Biochemist: The target is a bacterial RNA polymerase sigma factor: DDLTLQEALNGFLGMLGEEKRNIFLRRYWYLDSVAEIAKRFGVSQSKVKTTLFRIRKQLREYLRKEGYTV

The starting nanobody, numbered sequentially along its chain, is: EVQLVESGGGLVQAGDSLRLSCTASGRTYGILSMAWFRQAPGKEREFVSVISLLSGKTDYADSVRGRFSISADSAKNTVYLQMNSLKPEDTAVYYCAVEPRPSFGNVRSPEGYAHWGQGTQVTVSS

Structural biologist: All structures and binding outcomes here are predictions, untested by experiment.

Biochemist: Does the variant with S52Y in CDR2 and G105Q in CDR3 hold the target more tightly?

Structural biologist: Seemingly not; its predicted grip loosens. Neither it nor the starting nanobody settles into a reliable pose, so contacts cannot explain the difference. We keep the starting design.

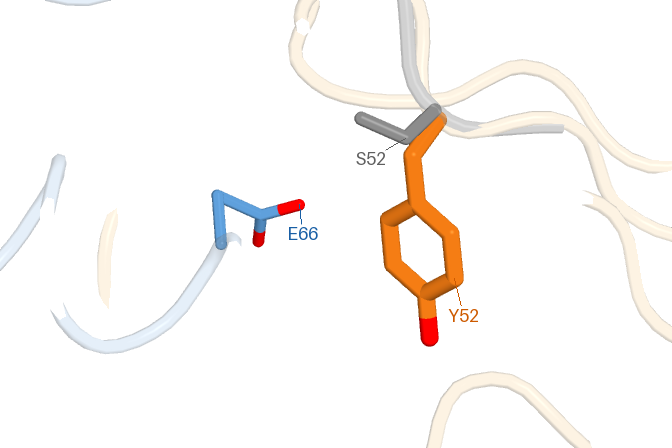
S52Y near target E66, with the old binder laid onto the new pose; the old side chain is gray, the new one orange and target residues blue. Each close-up shows one of several predicted models, with close polar atoms joined by dashes; only those that persist from model to model count as bonds in the text.

Biochemist: Is it true that Y29A in CDR1 and S103G in CDR3 would leave binding unaffected?

Structural biologist: No, predicted binding rises. A credible pose appears, with binder A29 against target Y68 and binder G103 just grazing target K49 and F53. Trimming side chains may let the loops settle closer, though either replacement could be responsible. Both carry forward.

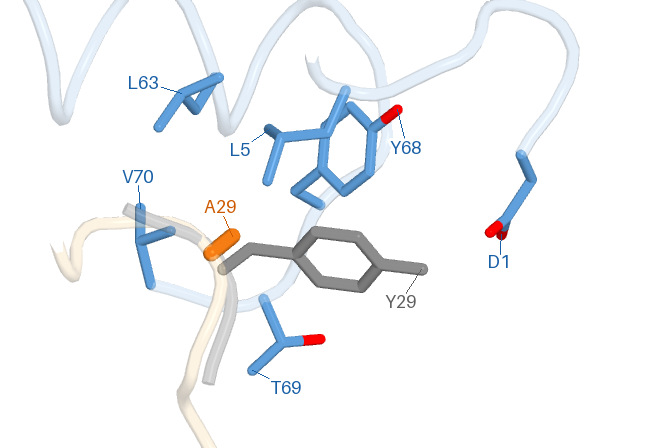
Y29A with target L5, L63, Y68, T69 and V70.

Biochemist: If K57R in CDR2 were the only difference from the best design so far, would binding remain the same?

Structural biologist: Yes, it is predicted to stay about the same. Lysine and arginine, both long and positively charged, rest against target Y30 alike. The binder keeps K57.

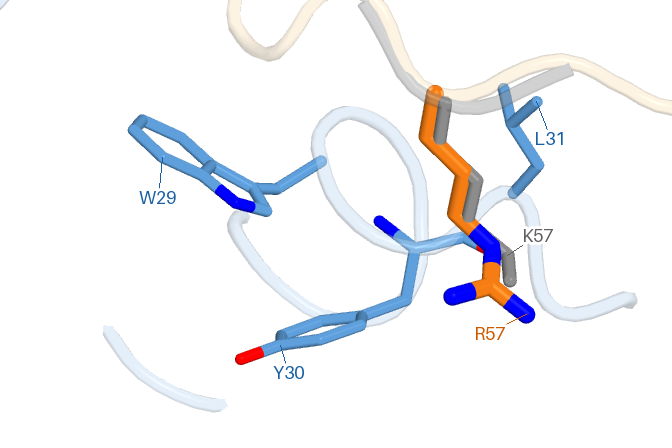
K57R with target W29, Y30 and L31.

Biochemist: Compared with the best design so far, do L32G in CDR1 and S52P in CDR2 improve binding?

Structural biologist: No, predicted binding declines sharply, leaving no dependable pose. Binder L32 normally nestles against target F24, Y28 and L59, while binder S52 hydrogen-bonds to the backbone of target Y28 and touches L31. Glycine removes the hydrophobic side chain and proline the hydroxyl, so either could be costly.

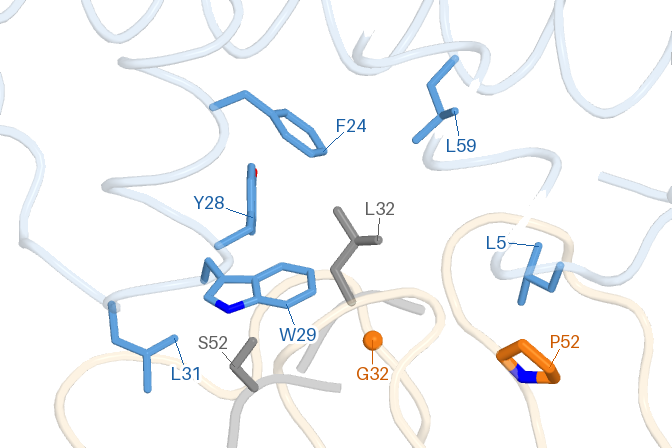
L32G and S52P with target F24, Y28, W29, L31 and L59.

Biochemist: Could L54F in CDR2 and P102G in CDR3 give a tighter hold?

Structural biologist: No, the modelled hold is far looser and the pose becomes uncertain. Binder L54 fits against target F24, Y28 and W29, and binder P102 against target F53. Phenylalanine may crowd that aromatic patch, or glycine may leave CDR3 too flexible.

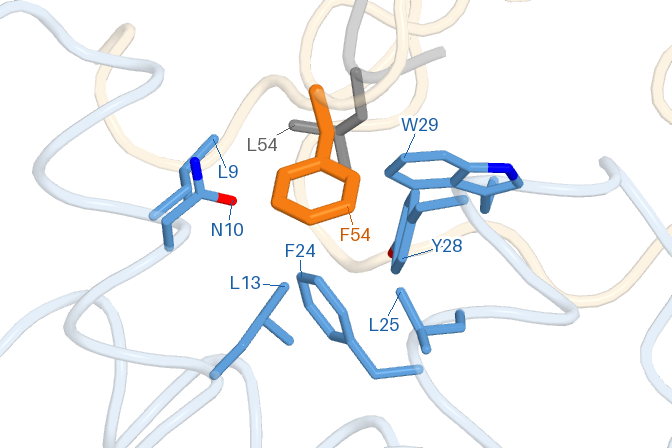
L54F with target F24, Y28 and W29.

Biochemist: Does the variant with S55A in CDR2 and G103N in CDR3 grip more tightly?

Structural biologist: Seemingly not; its predicted grip loosens greatly, with no trustworthy pose. Binder S55 lies against target W29 and hydrogen-bonds to its backbone, which alanine's side chain cannot do. Asparagine also adds bulk where binder G103 skims target K49 and F53. The two effects cannot be separated.

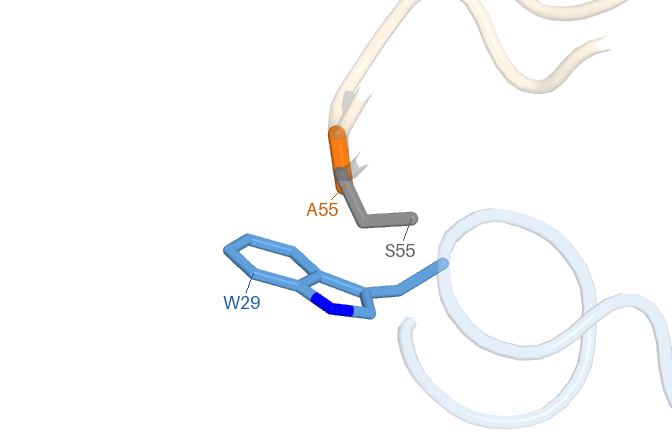
S55A with target W29.

Biochemist: Would A29R in CDR1 leave binding unaffected?

Structural biologist: No, predicted binding drops. Binder A29 sits against target Y68, whereas arginine yields no convincing pose. Since the tyrosine-bearing designs also lack one, I infer that this spot suits a small side chain. Alanine stays.

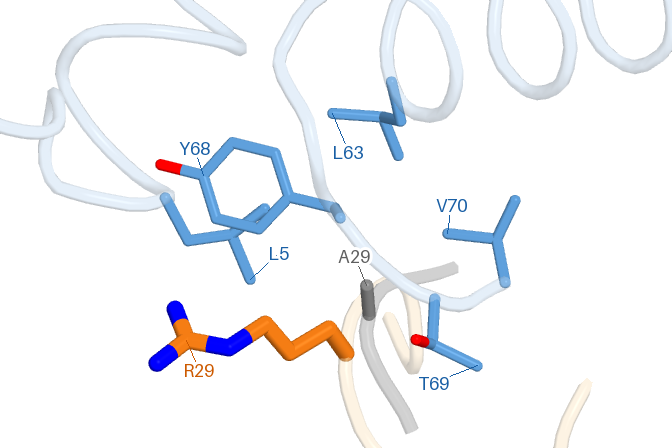
A29R with target L5, L63 and Y68.

Biochemist: With G105D in CDR3 as the only difference, would binding remain the same?

Structural biologist: No, it is predicted to increase, and D105 joins the best design so far. Glycine and aspartate make the same backbone-to-backbone hydrogen bond with target V34, so that contact does not explain the gain. Elsewhere, binder E99 now meets target R56, while binder L32 leaves target L59. Aspartate might steady the loop or complement the nearby positive charges.

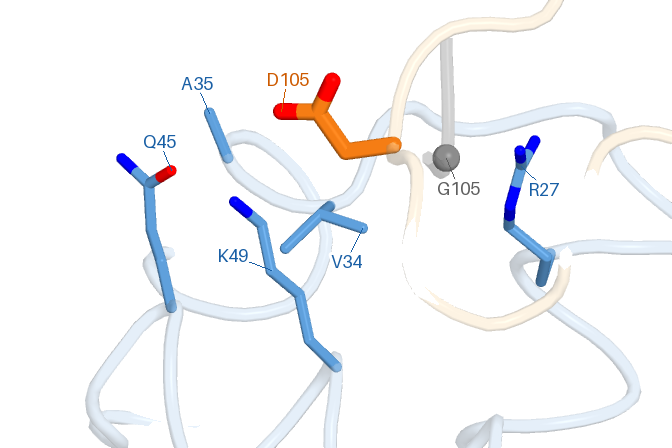
G105D with target R27, V34, A35 and K49.

Biochemist: Does P102R in CDR3 improve on the best design so far?

Structural biologist: No, computed binding declines. Proline lies against target F53 and R56, but arginine keeps only F53. Binder G30 and L32 also lose their contacts with R56, though L32 regains target L59. Perhaps the new positive charge repels R56, or the loop needs proline's rigidity. P102 stays.

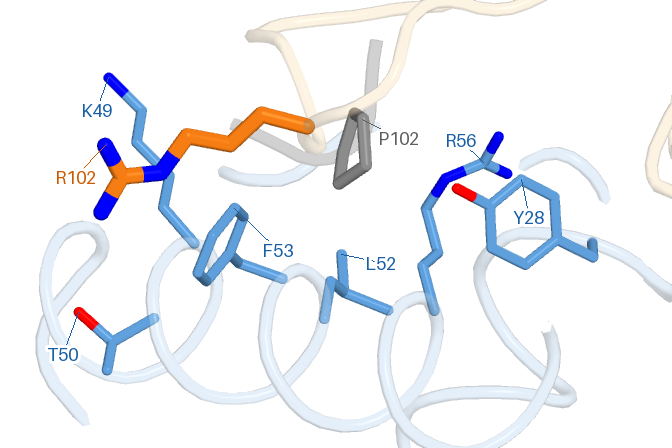
P102R with target K49, F53 and R56.

Biochemist: Could G30S in CDR1 tighten the hold?

Structural biologist: No, the predicted hold stays similar. Either residue hydrogen-bonds to target R56 through its own backbone, so the hydroxyl adds nothing evident. Binder L32 picks up target L59, while binder E99 and P102 slip off target R56. Serine is not carried forward.

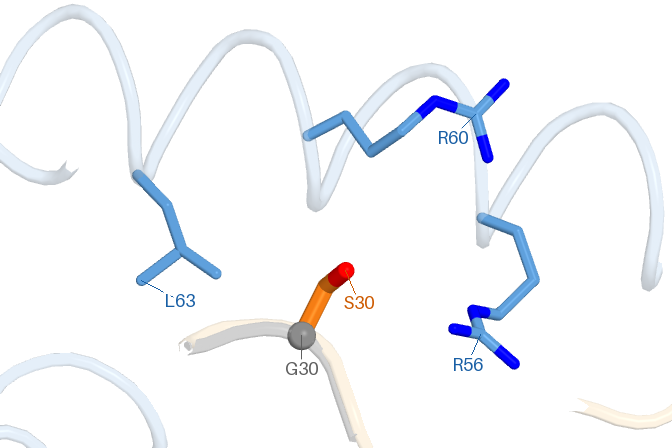
G30S with target R56, R60 and L63.

Biochemist: Does the variant with S55D in CDR2 and G103F in CDR3 hold on more tightly?

Structural biologist: Seemingly not; the modelled grip is much looser, and no reliable pose remains. Aspartate probably cannot donate binder S55's hydrogen bond to the backbone of target W29, and phenylalanine may not fit where binder G103 brushes target K49. Again, these positions change together, so neither can be singled out.

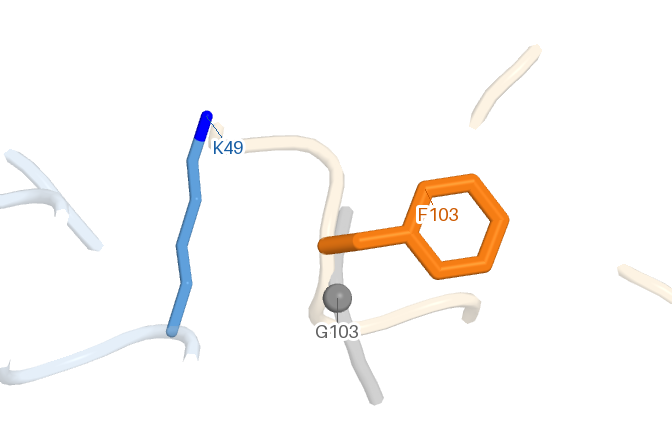
G103F near target K49, with the variant laid onto the earlier design's pose.

Biochemist: Is it true that G30T and S33I, both in CDR1, would leave binding unaffected?

Structural biologist: No, predicted binding rises greatly, making this the best design so far. Binder T30 keeps the backbone hydrogen bond to target R56 and also leans on R60. Binder S33 has no lasting contact, but isoleucine reaches target Y28 and L31. In CDR3, binder D105 adds hydrogen bonds to the backbone of target V34 and A35, and binder V107 meets target R27, although binder L32 loses target R56. Both branched side chains plausibly fill empty space, but their shares of the gain are unknown.

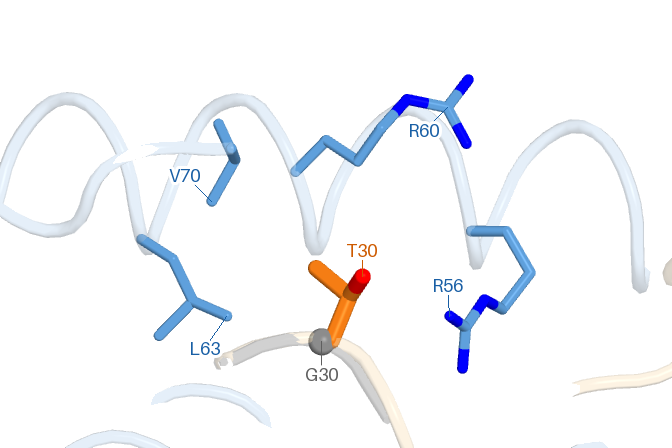
G30T with target R56, R60 and L63.

Biochemist: If G103S and D105R in CDR3 were the only differences, would binding remain the same?

Structural biologist: No, it is predicted to decrease steeply. Binder S103 presses on target K49, which glycine only brushes. Binder R105 retains its backbone bonds to target R27 and V34 but lacks aspartate's side-chain bonds to V34 and A35, and binder V107 loses target R27. Backbone NH groups suit an acceptor such as aspartate, so the charge reversal is a plausible cause, though serine may contribute.

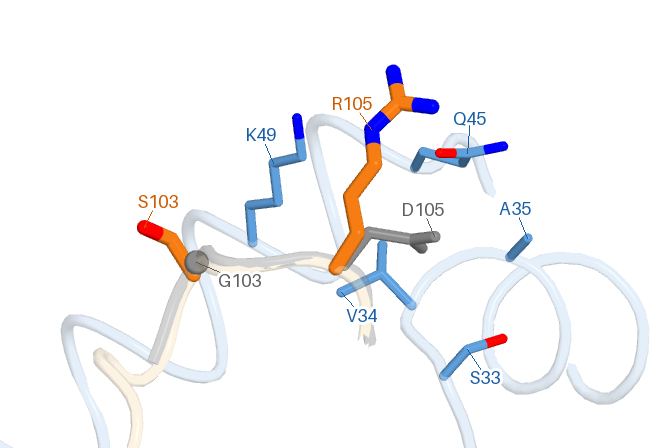
G103S and D105R with target V34, A35 and K49.

Biochemist: Against the best design so far, do V50Y in CDR2 and D105P in CDR3 improve binding?

Structural biologist: No, predicted binding declines heavily and the pose is no longer credible. Binder V50 only grazes target L31, yet tyrosine may be too large there. Proline has neither a carboxylate nor a backbone NH, so it could not reproduce binder D105's bonds to target R27, V34 and A35.

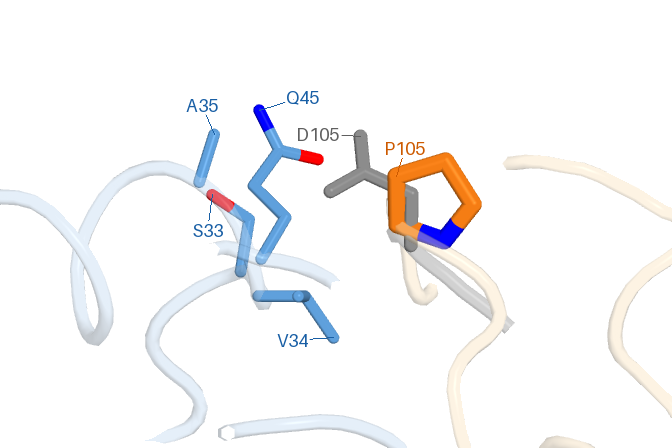
D105P with target S33, V34 and A35.

Biochemist: Could D105G and V107P in CDR3 give a tighter hold?

Structural biologist: No, the computed hold is looser. Binder P107 touches target L31 and S33 as well as valine's partner, R27. But of aspartate's hydrogen bonds, binder G105 keeps only the backbone one to target V34, and binder P102 loses target R56. This fits the earlier preference for aspartate over glycine, while proline's own effect is unclear.

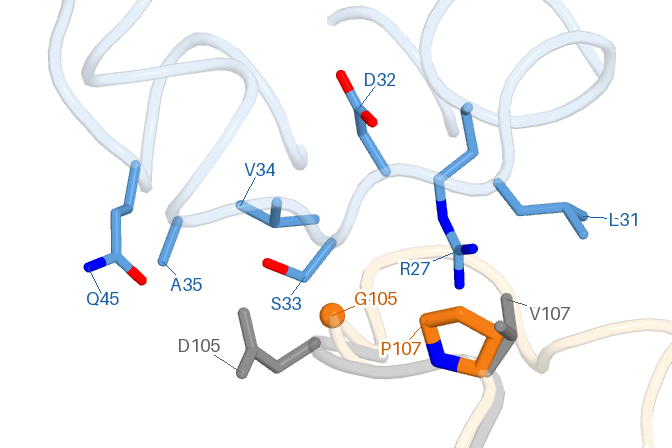
D105G and V107P with target R27, L31, S33, V34 and A35.

Biochemist: Does the L32R variant, changed in CDR1, hold on more tightly?

Structural biologist: Seemingly not; its predicted grip is far weaker. Leucine sits against target F24 and Y28, whereas arginine lies on target W29, with the nanobody in a different pose. The hydrophobic patch probably cannot accommodate a long, charged side chain. L32 stays.

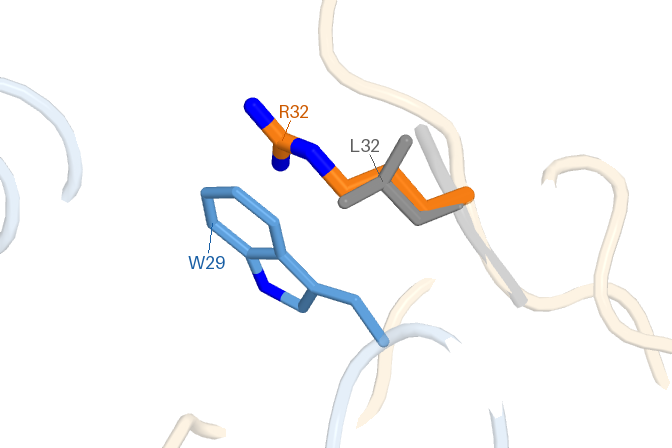
L32R near target W29, with the old binder laid onto the new pose.

Biochemist: Would K57T in CDR2 and F104W in CDR3 leave binding unaffected?

Structural biologist: Yes, it is essentially unaffected in the prediction. Binder T57 trades lysine's contact with target Y30 for one with L31 and a hydrogen bond to the W29 backbone. Binder W104, like phenylalanine, bonds to target R27 through its own backbone. Both positions look tolerant, unless opposing effects cancel. Neither replacement is kept.

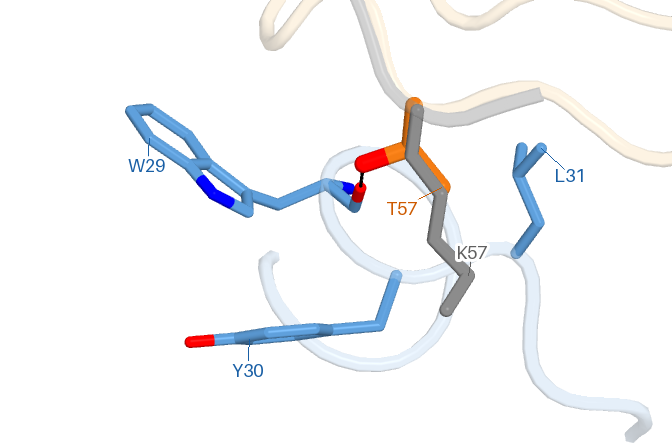
K57T with target W29, Y30 and L31.

Biochemist: With only S52L in CDR2 and F104P in CDR3 changed, would binding remain the same?

Structural biologist: No, a large decrease is predicted. Binder L52 touches target Y28, W29 and L31 but forfeits serine's hydrogen bond to the Y28 backbone. Binder P104 keeps the backbone bond to target R27. Binder D105 gains a salt bridge to target K49, and binder V107 reaches target L31, yet binder I33, L54 and P102 lose target L31, Y28 and R56, respectively. Leucine may wedge its neighbours away, or proline may distort CDR3.

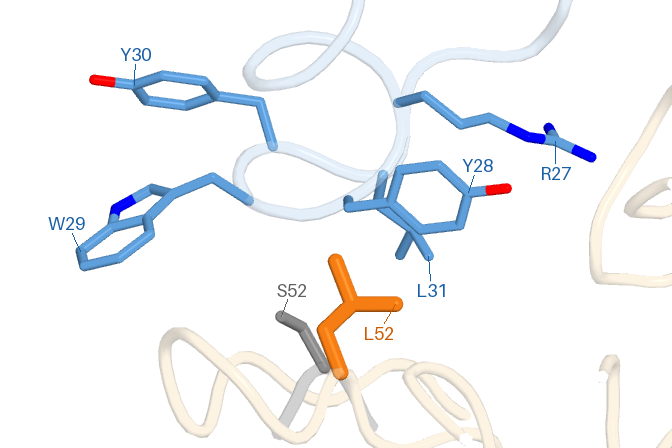
S52L with target Y28, W29 and L31.

Biochemist: Do L32I in CDR1 and D105F in CDR3 improve on the best design so far?

Structural biologist: No, predicted binding declines markedly. Binder I32 still meets target F24 and Y28, as leucine does. Binder F105 keeps the backbone bond to target V34 but loses the one to R27 and aspartate's side-chain bonds to V34 and A35. That points toward position 105, although isoleucine's different shape could also matter.

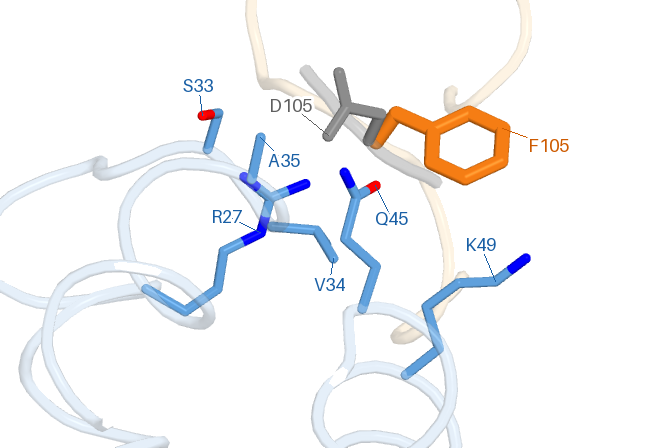
D105F with target R27, V34, A35 and K49.

Biochemist: Which design comes out best overall?

Structural biologist: The one carrying Y29A, G30T, S33I, S103G and G105D. It has a confidently modelled interface and is predicted to bind far better than the start: EVQLVESGGGLVQAGDSLRLSCTASGRTATILIMAWFRQAPGKEREFVSVISLLSGKTDYADSVRGRFSISADSAKNTVYLQMNSLKPEDTAVYYCAVEPRPGFDNVRSPEGYAHWGQGTQVTVSS

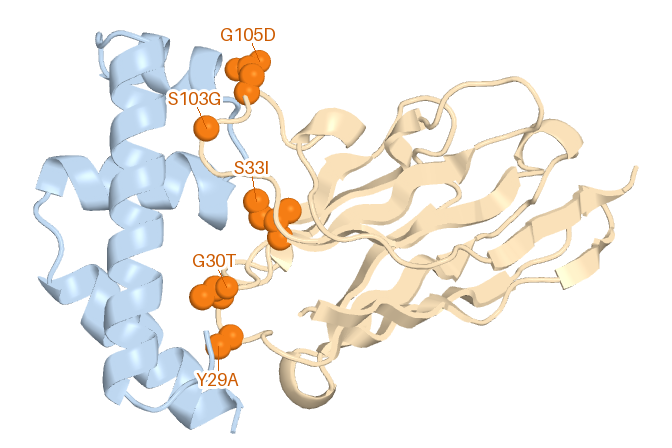
The final complex, with the target pale blue, the binder pale orange and side chains that differ from the start as orange spheres.

Biochemist: What does this target want from a binder?

Structural biologist: The predictions favor aliphatic side chains on the patch formed by target F24, Y28, W29 and L31, supplied by binder L32, I33 and L54. Beside it, they favor small hydroxyl groups, with binder S52 and S55 bonding to the backbone of target Y28 and W29.

Along the target's F53 to R60 helix, they favor compact binder T30 and P102, with binder E99 forming a salt bridge to target R56. Binder position 105 appears to need an acceptor, aspartate, for the backbone of target V34 and A35, while the backbone of binder 104 and 105 engages target R27. Small binder A29 suits target Y68, and the binder's own R27 contacts target T69 and V70. Binder positions 57 and 104 allow some variation.

The clearest things to avoid are arginines at binder 29, 32 and 102, each predicted to weaken binding on its own. More tentatively, since the evidence comes largely from paired replacements, the predictions discourage bulk at binder 103, replacing the serines at 52 and 55, and giving up the aspartate at 105.